Biochemist: The target is a CheY-like chemotaxis protein from Rhizobiaceae: MQEQNKTALVLDDEMLIALDVEAMLFDLGFARVTVVPSVSEALDYLSREKPDAAVIDFHVRGKNCEPVAGALRSLGVPTVIHSGTSFDPDYHGTFFADFPWLAKPSSREHLASSLSAAIDQSKLTTD

The starting nanobody, numbered sequentially along its chain, is: QVQLQESGGGLVQAGGSLRLSCAASGSISSLSAMGWYRQAPGKQREFVAISLNRLGSYAGSVKGRFTISRDNAKNTVYLQMNSLEPEDTAVYYCNVVQGPIDYWGQGTQVTVSA

Folding the sequences together gives this model.
């Protein structure tokens, strides 16, 4: 079980959704959750901090999250893509095939499952 | 504020190489994300590469062919583009993220002929 000092990053420009994810992350034992509404703010956060996990929306303010997802993967941070659409490799691209995909709206149980998968994937990836 | 100037674009044949440079003027942190985006005619600007915390991350379409590097003493980021394809033809934009603010250059044209 996650203990004190675990931190999470949430990237979503829809505040009610972001607060719902934040609340679920607190319920899962994260001690601190940082919510940012844009790709730029997520990248700025990552320039100074490494979270223990991340939940990022695929599209934020008309931009896809690829640069944020790429930075998180390079840092070895377990990451879940949170989207209102199902993953489609022809539409979303094969880059995102390697991330757990969590549909909106999400439950605590589905978030927990997706985070566990992301943790397992980060341990198998050396890049 | 921060001003960005790209250079190094041009015309190259498929299979060739180019090296883009972006010099930042003004005050930027060595921790700021610096990177490259590109925009082909009629398409949205797309991510190419980013340098963050001494790590490079790449769009899937360019991984293995492009390399980003950074010289913090010169506030300059570079993009080495190898094995260029006609589909790489675009205006390439330098980007710096500092705080909540994106800074963008004016762009440099890269044209890859068959």
């Amino acid at each position: 079980m996650q203990e004190q000092n675990k931190t999470a990053l949430v990237l979503d420009d829809e505040m009610l959704i972001a607060l719902d994810v934040e609340a679920m992350l607190f319920d899962l034992g994260f001690a601190r959750v940082t919510v940012v509404p844009s790709v730029s703010e997520a990248l700025d956060y990552l320039s100074r901090e490494k979270p223990d996990a991340a939940v990022i929306d695929f599209h934020v303010r008309g931009k896809n999250c690829e640069p944020v997802a790429g930075a998180l993967r390079s840092l070895g941070v377990p990451t879940v893509i949170h989207s209102g659409t199902s993953f489609d490799p022809d539409y979303h691209g094969t880059f995102f095939a390697d991330f757990p995909w969590l549909a909106k709206p999400s439950s605590r149980e589905h978030l927990a499952s997706s985070l566990s998968a992301a943790i397992d994937q980060s341990k198998l990836t050396t890049d | 504020q921060v001003q960005l100037q790209e250079s190094g674009g041009g015309l190259v044949q498929a299979g060739g190489s180019l090296r883009l440079s972006c010099a930042a003027s003004g005050s930027i942190s060595s921790l700021s994300a610096m990177g490259w985006y590109r925009q082909a005619p009629g398409k949205q600007r797309e991510f190419v590469a980013i340098s963050l915390n001494r790590l490079g991350s790449y769009a899937g379409s360019v991984k293995g062919r492009f390399t980003i590097s950074r010289d913090n003493a010169k506030n300059t980021v570079y993009l080495q583009m190898n094995s260029l394809e006609p589909e790489d033809t675009a205006v390439y934009y330098c980007n710096v993220v500092q705080g909540p603010i994106d800074y963008w250059g004016q762009g440099t044209q890269v044209t890859v002929s068959a």

Structural biologist: All structures and binding effects here are computed, not measured.

Biochemist: What does A33I + N53W + A59G + G99N do to the nanobody?

Structural biologist: Predicted binding is much weaker, with no reliable bound arrangement. Originally, N53 in CDR2 hydrogen-bonds to the backbone of target L46, and the backbone of G99 in CDR3 to target D44. Both alanines only graze the target. The larger side chains may crowd the interface, but no single change can be blamed.

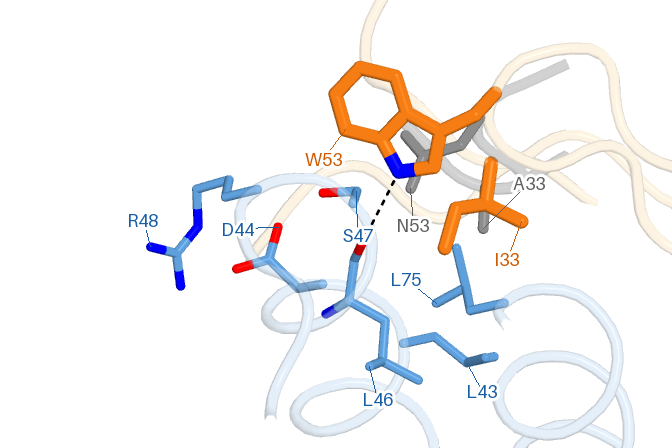
N53W and A33I near target L43, D44, L46 and S47, with old side chains gray, new ones orange and target residues blue. Throughout, dashed lines are the polar contacts of just the one model drawn; some don't hold up in repeat predictions, and the text doesn't count them.

Biochemist: Back on the starting design, how about G56P + V97R?

Structural biologist: Computed binding drops sharply, and the placement becomes uncertain. V97 in CDR3 rests against target S40 and L43, where a long, charged arginine may fit poorly. Proline could also distort CDR2 at G56, which skims target S74.

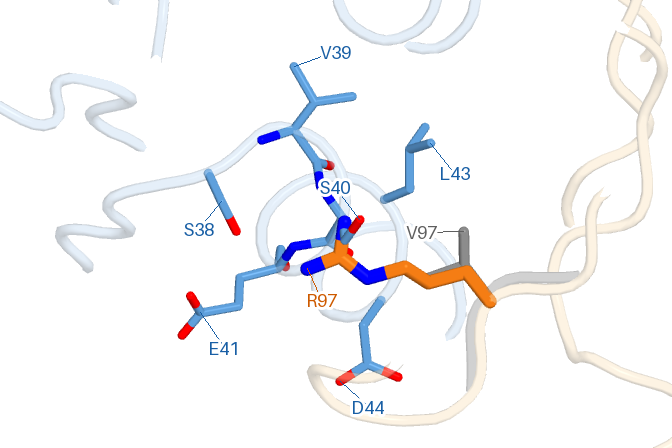
V97R, overlaid on the earlier design's pose, near target S40, L43 and D44.

Biochemist: And L52N + S57D + A59P + D102E?

Structural biologist: This is expected to hurt badly, leaving no dependable model of the complex. In CDR2, L52 lies against target L46 and S47, and S57 hydrogen-bonds to the backbone of target G70. D102 in CDR3 bonds to target S40 and forms a salt bridge with target K63. Glutamate keeps that charge, but its effect is inseparable from the other changes.

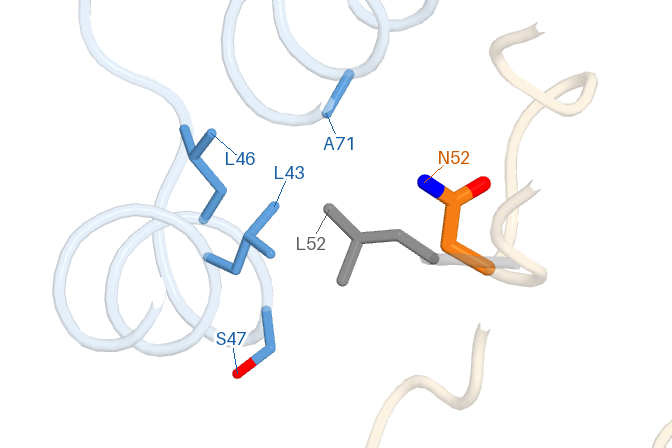
L52N, overlaid on the earlier design's pose, near target L43, L46, S47 and A71.

Biochemist: What about S57A + P100G?

Structural biologist: The pair is predicted to stabilize the complex and becomes the best design so far. A57 loses serine's hydrogen bond but still sits against target G70, whose lack of a side chain may welcome a methyl group. G100 trades proline's contact with target E41 for glancing ones with S40, E41 and D44. Glycine might let CDR3 settle more comfortably, though either change could account for the gain.

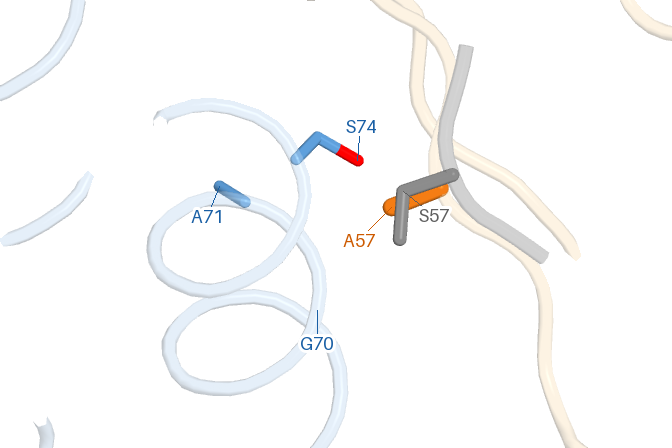
S57A beside target G70, A71 and S74.

Biochemist: Building on that, what does A57S + V97H + Q98R + D102N give?

Structural biologist: It is predicted to bind far more weakly, and cannot be positioned with confidence. Besides restoring serine opposite target G70, it puts a polar ring against target L43, adds arginine near target D44 and removes the charge facing target K63. Several of these could contribute.

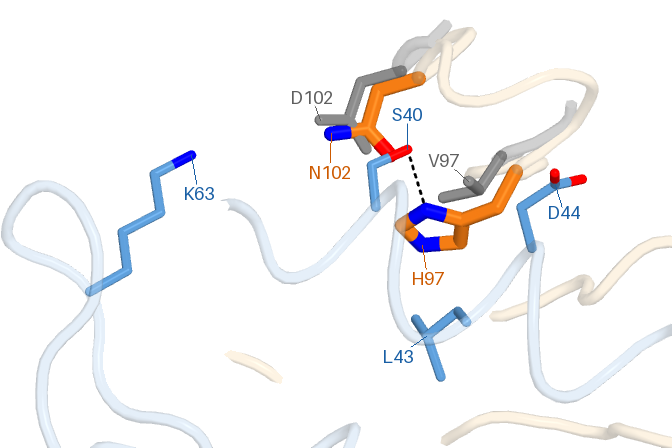
V97H and D102N near target S40, L43, D44 and K63.

Biochemist: How does N53S + G56A + Y58I + D102S fare?

Structural biologist: Computed binding falls steeply, with no clear binding mode. In the best design so far, N53 and Y58 only brush the target, while the G56 backbone hydrogen-bonds to target S74. Serine at 102 cannot form the salt bridge, which is one plausible cause.

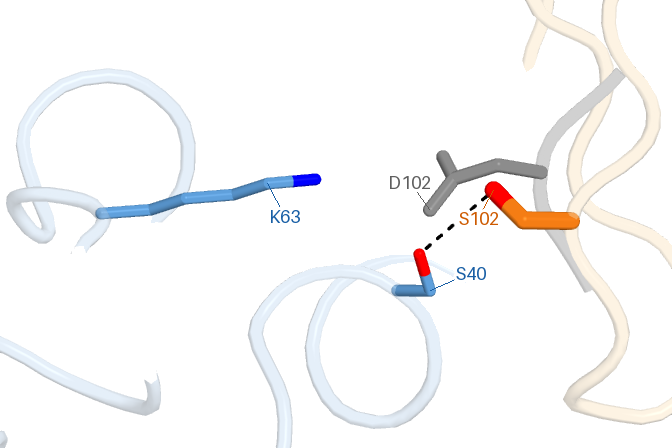
D102S with target S40 and K63.

Biochemist: What happens with L55Y + D102Y?

Structural biologist: The variant is predicted to destabilize the complex severely, and its orientation is unresolved. L55 in CDR2 lies against S74 and L75 on a target helix, where tyrosine may be too bulky. The other tyrosine removes the acid paired with target K63.

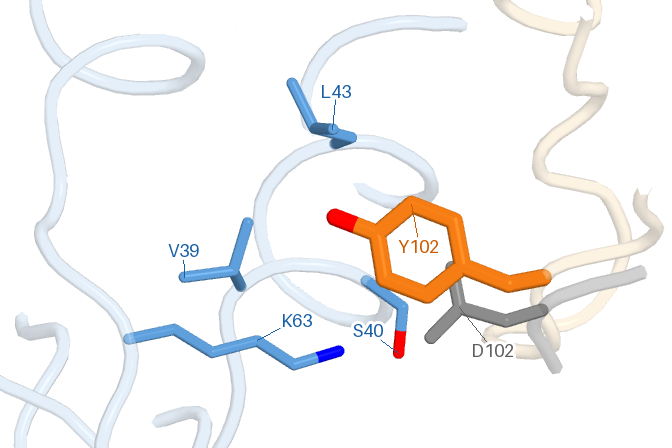
D102Y near target S40, L43 and K63.

Biochemist: And I50L + Q98H + G100Y + D102Y?

Structural biologist: Predicted binding is again far weaker, without a trustworthy structure. I50 in CDR2 touches target L43, and leucine would reshape that contact. CDR3 gains three rings along the target helix bearing S40 and D44 and loses its acid, so crowding and charge are both suspects.

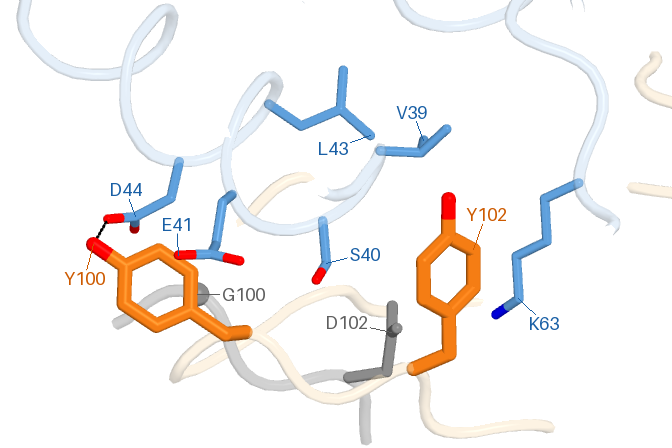
G100Y and D102Y near target S40, E41, D44 and K63.

Biochemist: What do you see for L31S + I50R + G100F + D102N?

Structural biologist: Computed binding goes down heavily, and no convincing fit emerges. L31 in CDR1 hardly reaches target S47. Likelier problems are a charge beside hydrophobic target L43, a ring where glycine approaches the helix, and the missing salt bridge.

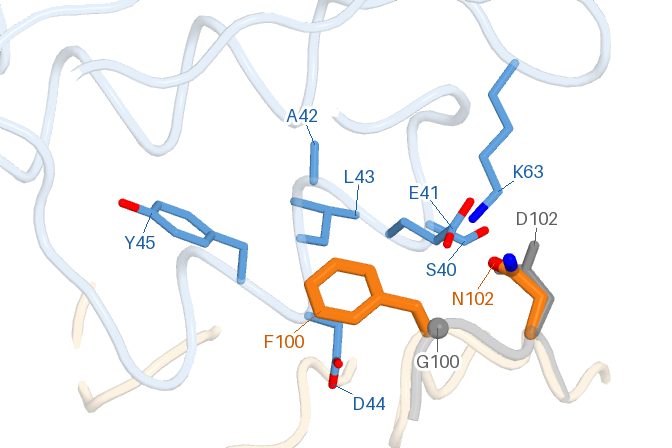
G100F and D102N, overlaid on the earlier design's pose, near target S40, E41, D44 and K63.

Biochemist: What does I50W do alone?

Structural biologist: It is expected to hurt greatly, enough by itself to leave the placement in doubt. Isoleucine fits against target L43. Tryptophan is also hydrophobic but much larger, so I infer that space is limited there.

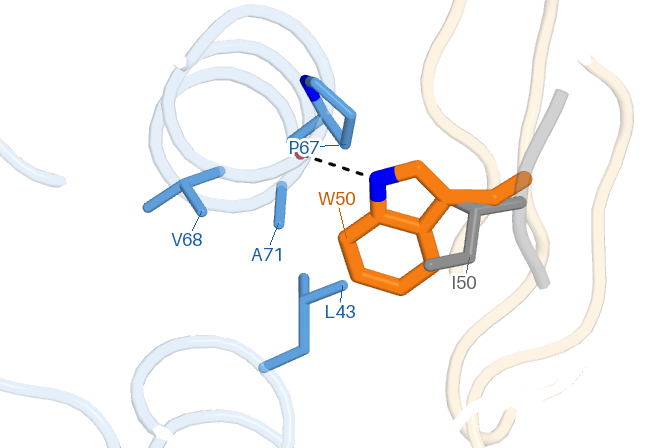
I50W near target L43, P67, V68 and A71.

Biochemist: And L55A?

Structural biologist: Predicted binding is much stronger, making this the best design so far. Leucine touched target S74 and L75, whereas alanine keeps only L75. The contacts alone don't explain the gain, but a smaller side chain may let CDR2 sit more easily against the helix.

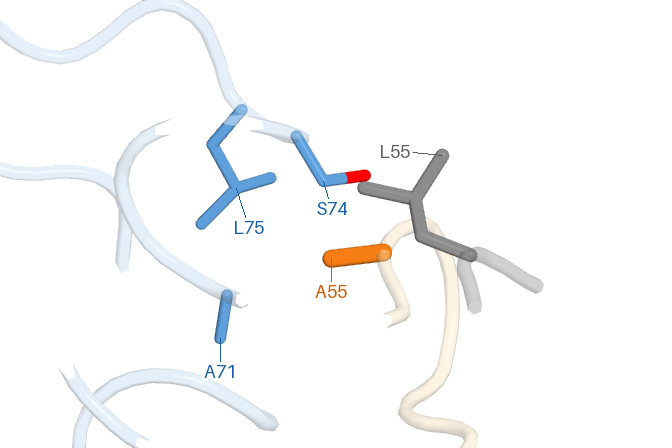
L55A beside target A71, S74 and L75.

Biochemist: With that alanine in place, what about D102N?

Structural biologist: Computed binding goes down a long way. Asparagine loses both the salt bridge to target K63 and the hydrogen bond to target S40, which it now merely grazes. A new bond from the G100 backbone to S40 does not compensate. Since asparagine is nearly aspartate's size, the negative charge probably matters, consistent with the earlier variants lacking it.

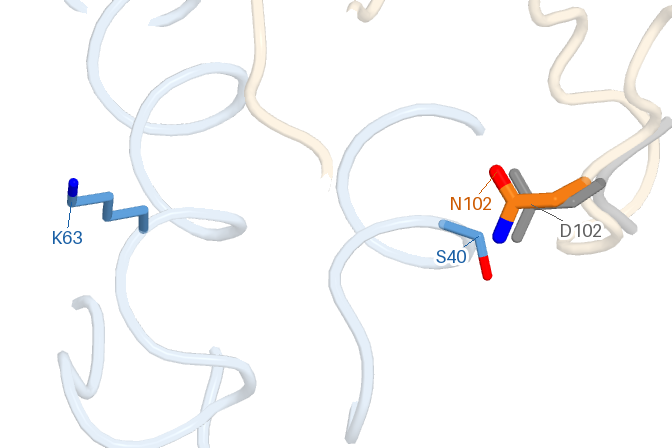
D102N with target S40 and K63.

Biochemist: How about L52Y?

Structural biologist: It is predicted to bind much more weakly, with no credible bound structure. L52 nestles among target L46, S47 and A71, bridging two helices. That spot seems to suit leucine's shape better than a long, rigid ring tipped with a hydroxyl.

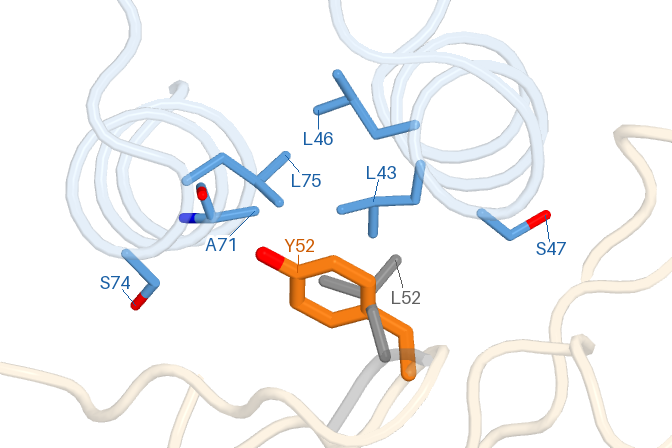
L52Y near target L43, L46, S47 and A71.

Biochemist: What comes of L31H + A55G + V97L + D102V?

Structural biologist: They are predicted to destabilize the complex greatly, leaving its geometry uncertain. Glycine removes the methyl touching target L75, leucine alters the shape facing target S40 and L43, and valine cannot pair with target K63. Losing that charge may suffice, so this says little about the other changes.

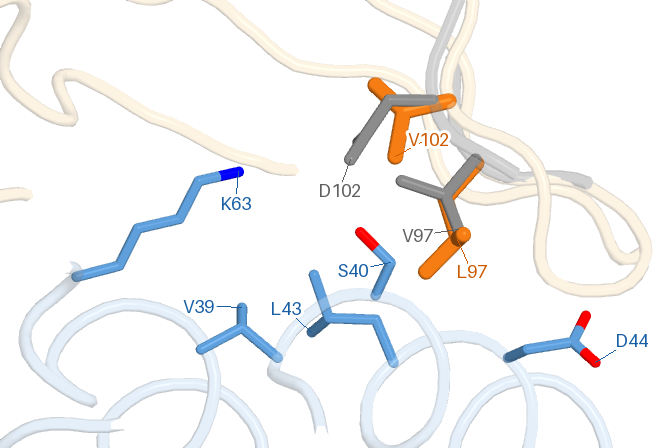
V97L and D102V, overlaid on the earlier design's pose, near target S40, L43 and K63.

Biochemist: And L31N?

Structural biologist: Predicted binding is essentially unchanged, so the best design so far keeps leucine. Asparagine makes fuller contact with target S47 than leucine did, without evident benefit. This CDR1 position apparently doesn't need to be hydrophobic.

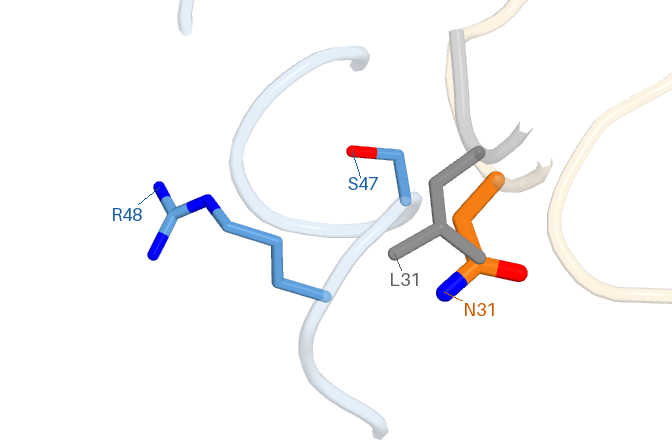
L31N beside target S47 and R48.

Biochemist: What does G56T + V97I + Q98L + I101K do?

Structural biologist: Computed binding goes up, and all four join the best design so far. T56 keeps the backbone bond to target S74, and I97 keeps valine's contacts with target S40 and L43, offering more hydrophobic surface. L98 loses glutamine's faint contact with target D44, while K101 just reaches target S40.

Elsewhere, the nanobody's S32 gains a hydrogen bond to target D44 as G99 loses its own, and L52 takes over from I50 against target L43. D102 loses its bond to target S40 but keeps the salt bridge. The gain may reflect this rearrangement, and no change can be singled out.

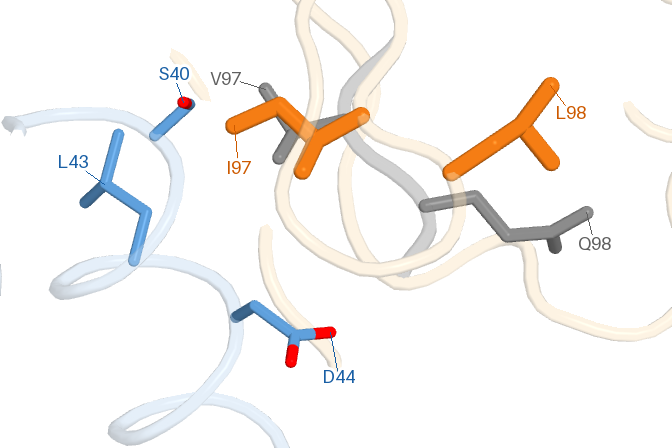
V97I and Q98L near target S40, L43 and D44.

Biochemist: From there, what about I28T + N53T + A55V + K101R?

Structural biologist: This is expected neither to help nor to hurt, so none is kept. T53 adds a hydrogen bond to the backbone of target S47, and the nanobody's R54 bonds to the backbones of target L46 and E49. V55 adds target S74 to alanine's contacts with A71 and L75. T28 stays off the target, and R101 still only skims target S40. Exposed hydrogen bonds compete with water, which may explain why the extra contacts bring no predicted gain.

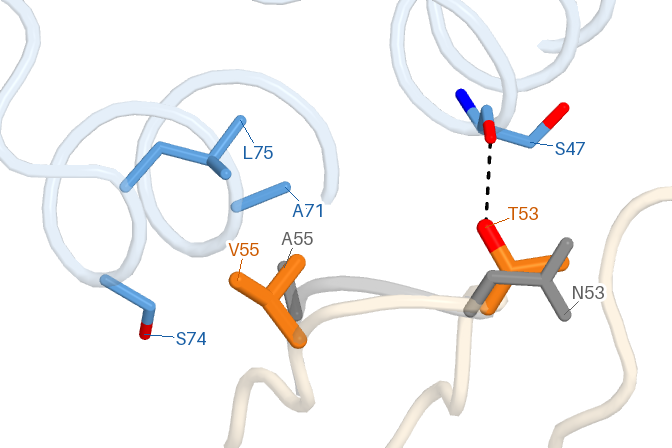
A55V and N53T near target S47, A71, S74 and L75.

Biochemist: Which design is best overall?

Structural biologist: The one carrying L55A + G56T + S57A + V97I + Q98L + P100G + I101K. It is predicted to bind far more tightly than the start, with a confidently modelled interface: QVQLQESGGGLVQAGGSLRLSCAASGSISSLSAMGWYRQAPGKQREFVAISLNRATAYAGSVKGRFTISRDNAKNTVYLQMNSLEPEDTAVYYCNVILGGKDYWGQGTQVTVSA

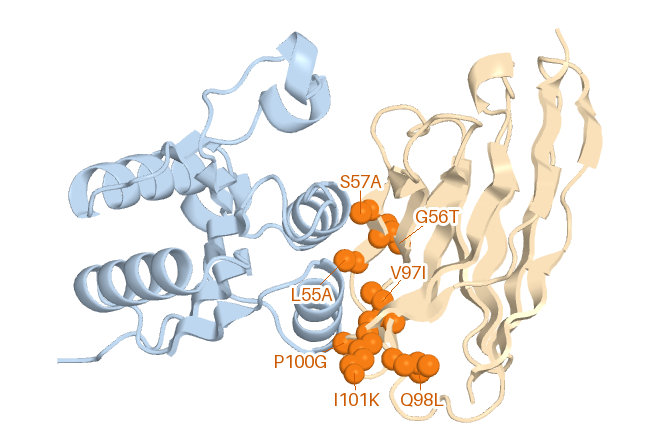
The final complex, with the target pale blue, the nanobody pale orange and side chains that differ from the start as orange spheres.

Biochemist: So what does this target want from a binder?

Structural biologist: The predictions favor compact, nonpolar side chains against its helices. L52 covers target L43, L46 and S47, and I97 meets target S40 and L43. A55 faces target A71 and L75, A57 faces target G70, and framework F47 rests on target E66 and P67. At 55, alanine clearly beats leucine, while valine appears tolerable alongside other changes.

They also favor aspartate at 102, paired with target K63. Hydrogen bonds complete the modelled interface, from S32 to target D44 and from the backbones of T56, G60 and G100 to target S74, E66 and S40, respectively.

The clearest things to avoid are neutralizing D102 and introducing tryptophan at 50 or tyrosine at 52, each strongly unfavorable alone in the predictions. Rings at 100 and arginine or histidine at 97 are suspect, but appear only in combinations.